# Shaping a minibinder against the head-to-tail stopper

A lone tryptophan sits on a helix of our target, the head-to-tail stopper. Around it, the site offers arginines, several strands and a glycine-rich loop. Our binder is a 92-residue helical miniprotein.

The target: MARRDRLARWWRHKVTVQRHKGEGAYGPVFETAVPVMAAIDDKARMVRNADGVEVVSSTTVAMPATTPYIPVGSLLTLPPQYGEREARVIACTVADGGTDADHLQVNLE

The starting binder: SIYKRVKELEKELKEFIKKLGISEKVIELILEKFREGAKKLAGLSPLGFYYIYLVNKILKKAGYSDEIIKAVLNKMFDFFMEIFDEADAANQ

The two are predicted to dock like this:
């Protein structure tokens, strides 16, 4: 039934994801935090944000293909070796080429 | 060395995709993405696998069949896993 995730040894870092739920009286409201095992590349790169503007992304985070979509504006908390940095998601890409390399990828502020 | 192995795998990939009838121009685009992804994996950056997704986009835009595209992507994945495993083992 479920095939073994051939990228499993790639998911070495634990991140916390709080998906953007909406806006409240005191700013954004998030869903309950959930842990996700992920791969982190802490290297700056240019990305296009939700408004179509090119901005600098500080970090790229890849997660298993089975990870539910992570909306722009969601909050990720990085593990201690990255200072437990909290950062907003500025782009989410579904890498769905139909191969064992499929994954979910987000770019962080 | 991991560098030498990457060069060998690039050559094997080139020969493989030539047999699929992919044009020389598209072959060079694929090899560029392979080198970029391999460099990341050799440095233990797991984001090298993202380059397989980029090759998928190149091949679809170029109009190749799903069968040909899957063959290329699966070969790249197997080679990338080998590079990552070797780099990971060398870091032990």
């Amino acid at each position: 039934m479920a095939r073994r995730d051939r990228l499993a040894r790639w998911w070495r870092h634990k991140v916390t994801v709080q998906r953007h739920k909406g806006e409240g009286a005191y700013g954004p409201v998030f869903e309950t935090a959930v842990p996700v095992m992920a791969a982190i590349d802490d290297k700056a790169r240019m990305v296009r944000n939700a408004d179509g503007v090119e901005v600098v992304s500080s970090t790229t985070v890849a997660m298993p293909a089975t990870t539910p979509y992570i909306p722009v504006g969601s909050l990720l908390t990085l593990p201690p070796q990255y200072g437990e940095r909290e950062a907003r998601v500025i782009a989410c890409t579904v890498a769905d080429g139909g191969t064992d390399a499929d994954h979910l990828q987000v770019n962080l502020e | 060395s991991i560098y030498k192995r990457v060069k060998e795998l690039e050559k094997e990939l080139k020969e493989f995709i030539k047999k699929l009838g992919i044009s020389e121009k598209v072959i060079e685009l694929i090899l560029e993405k392979f080198r970029e992804g391999a460099k990341k994996l050799a440095g233990l950056s797991p984001l090298g696998f993202y380059y397989i997704y980029l090759v998928n986009k190149i091949l679809k835009k170029a109009g190749y069949s799903d069968e040909i595209i899957k063959a290329v992507l699966n070969k790249m994945f197997d080679f990338f896993m080998e590079i990552f495993d070797e780099a990971d083992a060398a870091n032990q």

Nothing here is measured: the structures are predicted, and each change is judged by how a model scores the interface. Every variant is built on the template, meaning the best design so far. Residues belong to the binder unless marked as the target's.

## 1. L47A and Y50K

Together, L47A and Y50K are computed to be highly unfavorable. In the template, these helix 3 residues lie across the target's strands, L47 against target D41 and T60, Y50 against target H103 and Q105. After the replacements, the binder cannot be placed reliably, perhaps because that packing is gone.

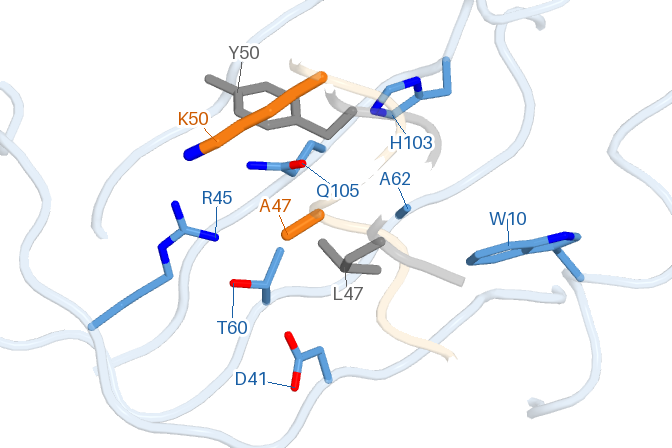
L47A and Y50K near target D41, T60, H103 and Q105, with old side chains gray, new ones orange and target residues blue. These views use one predicted model apiece and draw its polar contacts as dashes; the text follows the consensus of the predictions, so the two can differ.

## 2. K40D and D88Y

K40D with D88Y is level by the score. Reversing the charge on helix 2 trades a salt bridge to target D41 for one to target R45. On helix 4, tyrosine only grazes target R12, formerly a salt-bridge partner. Neither original bridge seems indispensable, and the template stays.

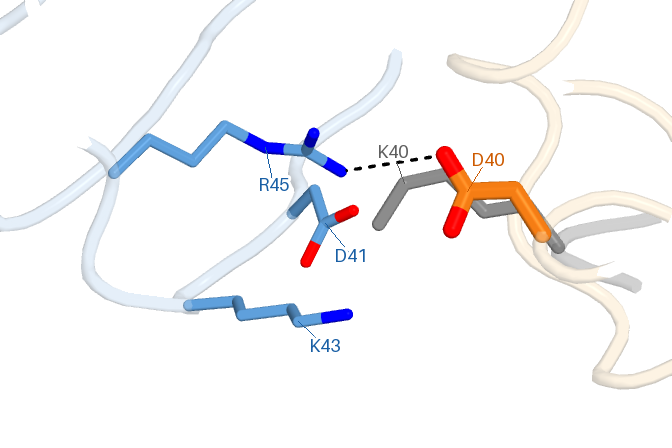
K40D beside target D41, K43 and R45.

## 3. N56F and D88E

N56F and D88E are computed to be favorable, and both enter the template. Like the asparagine, F56 rests on target G97, where a ring may cover exposed backbone well. The longer E88 bridges to target R9 as well as R12, and Y53 gains contact with target D96. Either replacement could be responsible.

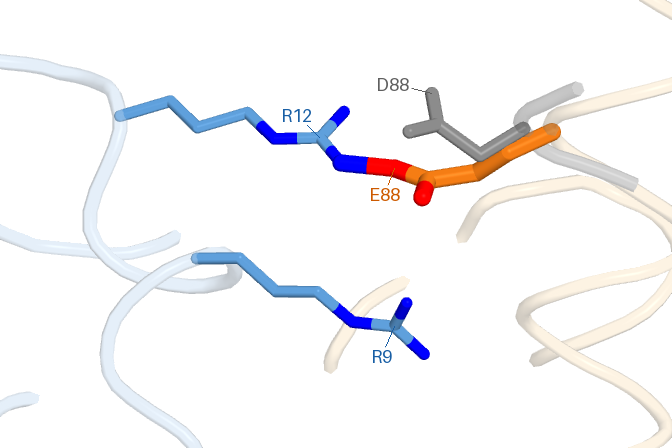
D88E with target R9 and R12.

## 4. A42V and F56N

Combining A42V with F56N gives a variant inferior by the score. Position 42, on helix 2, makes no lasting target contact either way. N56 still meets target G97, but Y53 loses target D96, suggesting that the phenylalanine helps seat helix 3 against this loop.

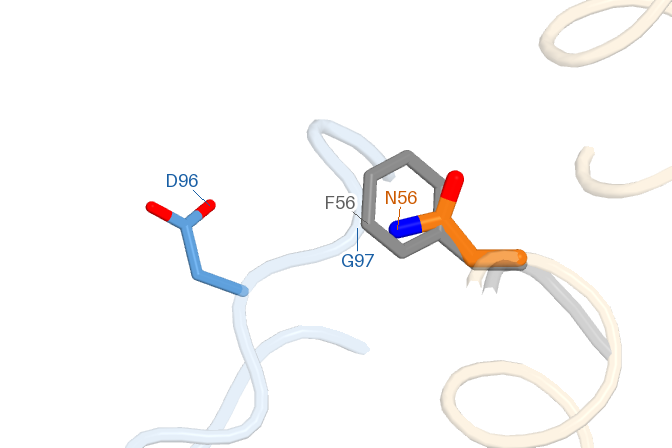
F56N beside target D96 and G97.

## 5. L47A and F56Y

The pair L47A and F56Y is far inferior by the score. L47 had touched target D41, T60 and Q105, and F56 target G97; now no dependable arrangement emerges. Having seen this twice with L47A, we can suspect that alanine is too small, though it never appears alone.

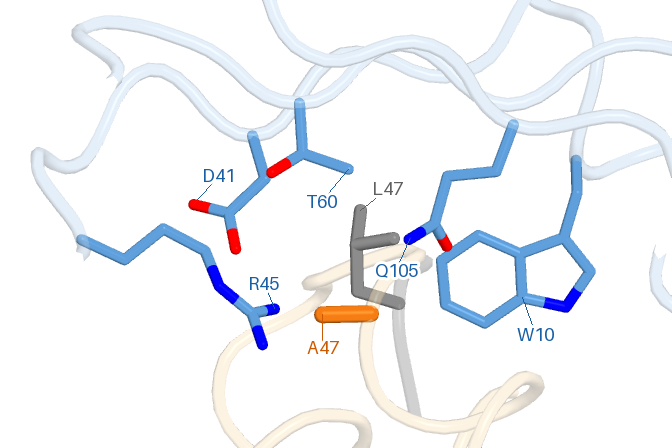
L47A among target W10, D41, T60 and Q105.

## 6. K39D and F56N

K39D plus F56N is computed to be unfavorable. Neither residue at 39 holds a target contact. N56 remains on target G97, while E88 loses its bridge to target R9. Two setbacks now share F56N, strengthening the case for a broad ring there.

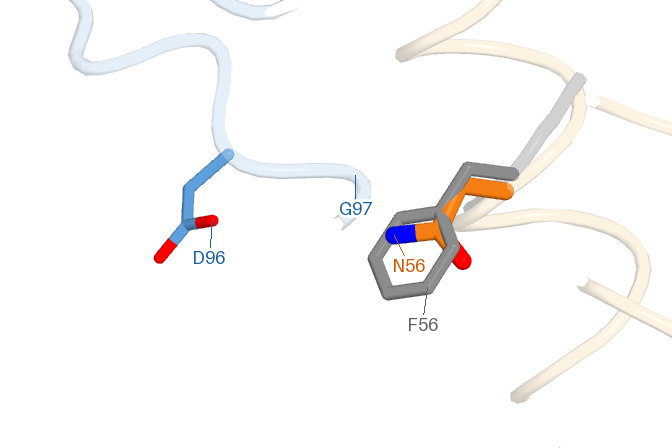
F56N at the target loop containing D96 and G97.

## 7. F84Y and D85E

On helix 4, F84Y and D85E are computed to be strongly unfavorable. F84 had no stable target partner, and tyrosine merely brushes target R9 and R12. Position 85 keeps its bridge to target R9. Elsewhere K40 approaches the like-charged target R45, but these small shifts hardly explain so large a loss.

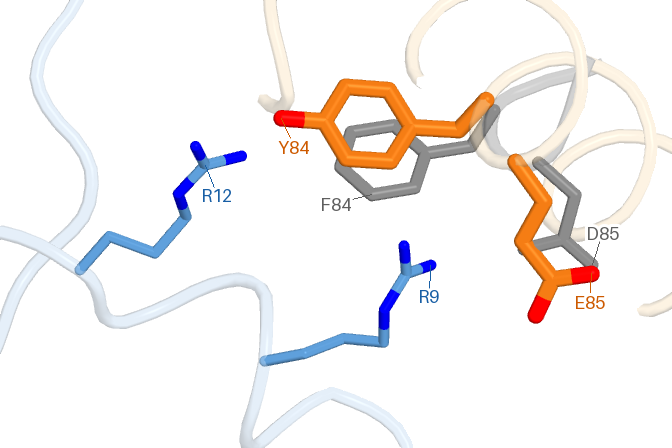
F84Y and D85E near target R9 and R12.

## 8. K19S and F84A

With K19S and F84A, the design is superior by the score and becomes the template. Position 19, on helix 1, stays out of steady contact. A84 settles against target W10, as phenylalanine did not, so a small side chain may let helix 4 approach the indole. The gain comes although Y50 loses target H103 and E88 loses target R12.

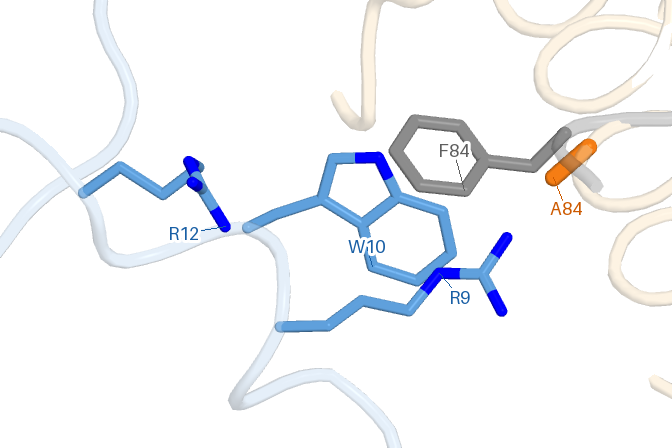
F84A with target R9, W10 and R12.

## 9. S19K and E88D

The reversals S19K and E88D are computed to be neutral, so the template keeps S19 and E88. Either acid at 88 pairs with target R9, and position 19 still has no regular partner. Restoring lysine at no evident cost points to F84A as the likelier source of the preceding gain.

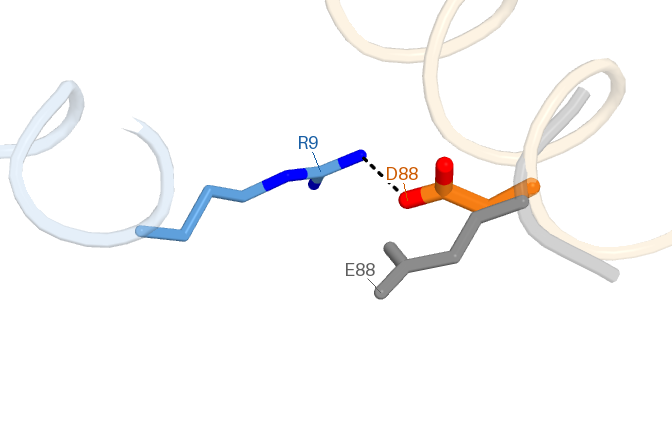
E88D beside target R9.

## 10. L44F and A84V

L44F with A84V is much inferior by the score. Loop position 44 only skims target W10, before and after. V84 presses on target R9 as well as W10, which may mean crowding. That would fit alanine's apparent advantage over the aromatic residues here, although L44F could contribute.

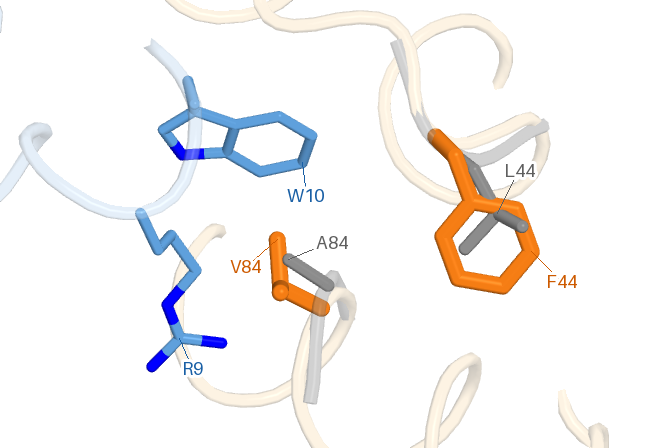
A84V and L44F around target R9 and W10.

## 11. L44K and S45P

Two loop replacements, L44K and S45P, leave the score essentially unchanged. Where leucine grazed target W10, K44 hydrogen-bonds to the backbone of target I40. Proline gives up serine's hydrogen bond to target D41 and leans on target W10. New contacts may offset lost ones; neither replacement is kept.

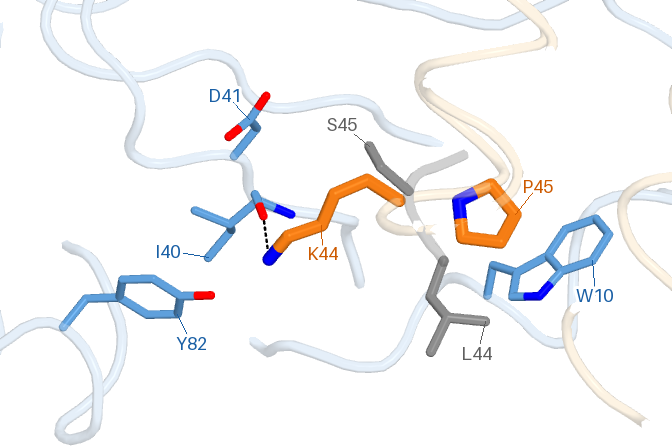
L44K and S45P with target W10, I40 and D41.

## 12. Y53V and M81L

Y53V and M81L are computed to be very unfavorable. Y53 had covered target A95 and D96, and M81 had rested on target W10. The variant has no trustworthy placement. Shorter, branched side chains may fail to reach these surfaces, but we cannot separate the two effects.

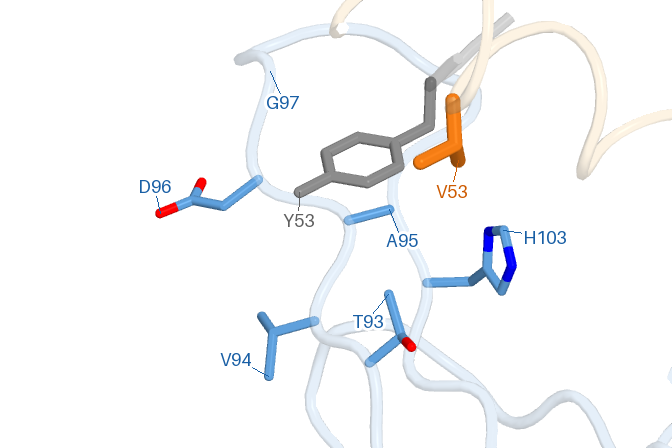
Y53V near target T93, A95, D96 and H103.

## 13. F49I and N74Q

By the score, F49I with N74Q is far inferior. Isoleucine retains target L7 and W10 but exchanges target A101 for H103. Position 74 goes from brushing target T99 to hydrogen-bonding with target D100. The contacts alone leave the loss unexplained; possibly a flat ring fills this hydrophobic patch better.

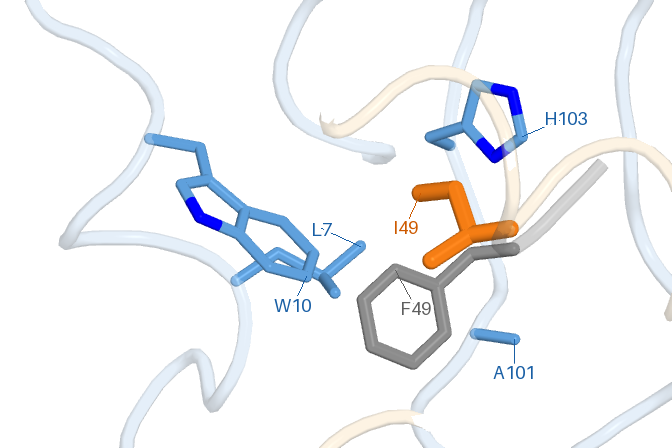
F49I among target L7, W10, A101 and H103.

## 14. L47K and M81E

Introducing L47K and M81E is computed to be strongly unfavorable. K47 bridges to target D41 but leaves target T60 and sits near the positive target R45. E81 abandons target W10 for a bridge to target R6. Meanwhile K40 and S45 both lose target D41. The new charge pairs apparently cannot repay the lost contacts.

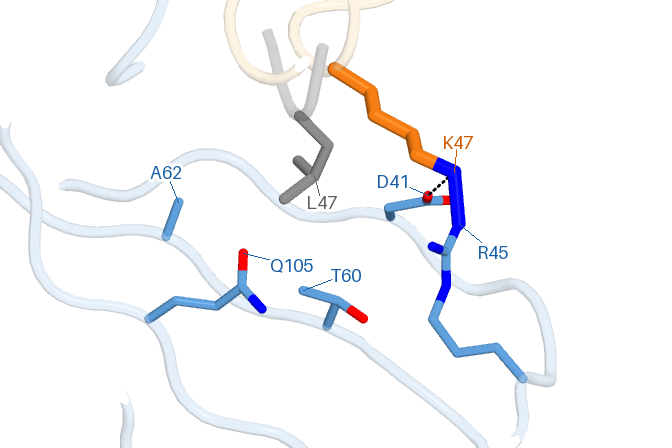
L47K with target D41, R45 and T60.

## 15. L47H and Y50T

The variant carrying L47H and Y50T is inferior by the score. Histidine adds target A39 and I40 to leucine's partners, while threonine scarcely reaches target Q105, where tyrosine had packed. A84 also loses target W10. A more polar residue at 47, a shorter one at 50, or both may be the cause.

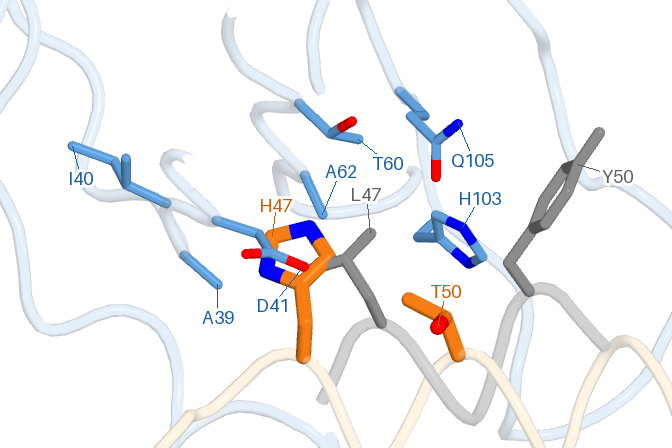
L47H and Y50T near target A39, D41, T60 and Q105.

## 16. I30V and L47I

I30V and L47I are computed to be favorable, and the template takes both. Position 30, on helix 2, has no consistent target contact in either form. I47 meets target D41 and T60 just as leucine did. Its branching may fit the strands better, but the contacts do not identify the cause.

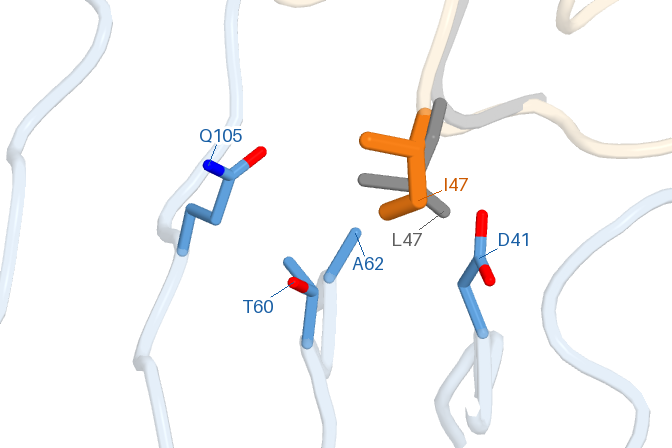
L47I with target D41, T60, A62 and Q105.

## 17. S45D and F49M

Pairing S45D with F49M is computed to be highly unfavorable. D45 bridges to target R45 but puts negative charge beside target D41, serine's former hydrogen-bond partner. M49 keeps phenylalanine's contacts with target L7, W10 and A101. Repulsion and the missing ring are both plausible explanations.

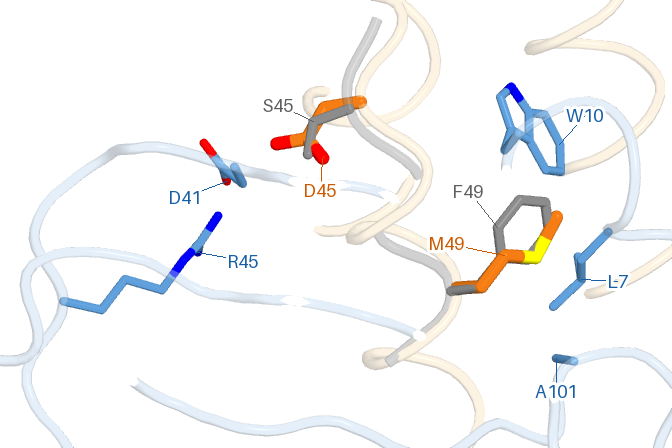
F49M and S45D among target L7, W10, D41, R45 and A101.

## 18. S45A and E88Q

S45A and E88Q prove inferior by the score. Alanine loses the hydrogen bond to target D41. E88 had bridged to target R9 and hydrogen-bonded to target W10, whereas glutamine offers only a hydrogen bond to that arginine. Either polar loss could matter.

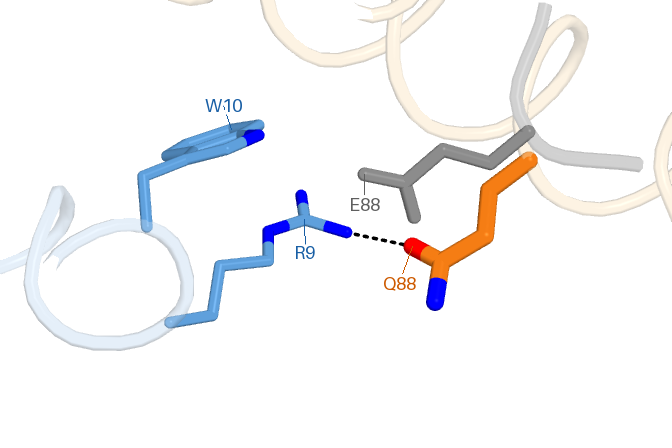
E88Q beside target R9 and W10.

## What this target wants

The best design is variant 16, far superior to the start by the score, with a confidently predicted interface. It carries K19S, I30V, L47I, N56F, F84A and D88E.

Its sequence: SIYKRVKELEKELKEFIKSLGISEKVIELVLEKFREGAKKLAGLSPIGFYYIYLVFKILKKAGYSDEIIKAVLNKMFDFFMEIADEAEAANQ

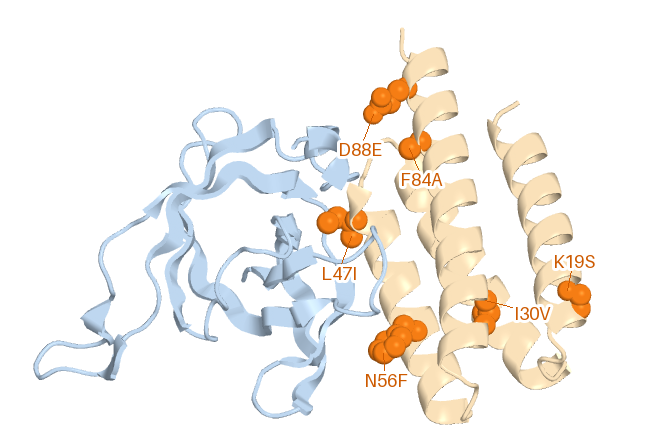
The final complex, with the target pale blue, the binder pale orange and side chains that differ from the start as orange spheres.

Because replacements came in pairs, preferences at single positions remain inferences. The predictions favor a hydrophobic and aromatic face on helix 3: isoleucine at 47 against target D41 and T60, phenylalanine at 49 against target L7, W10 and A101, tyrosines at 50 and 53 over the strands, and phenylalanine at 56 on target G97.

Around target W10, they favor P46, M81 and a small alanine at 84, with acids at 85 and 88 facing target R9. L73 and F77, never varied, cover the target's loops. K40 and S45 engage target D41, although aspartate at 40 is tolerated, as is proline at 45 alongside K44.

The predictions disfavor variants with small or polar residues at 47, rings removed from helix 3, extra bulk at 84, or an acid at 45. Above all, they favor keeping well-fitted packing over trading it for new salt bridges.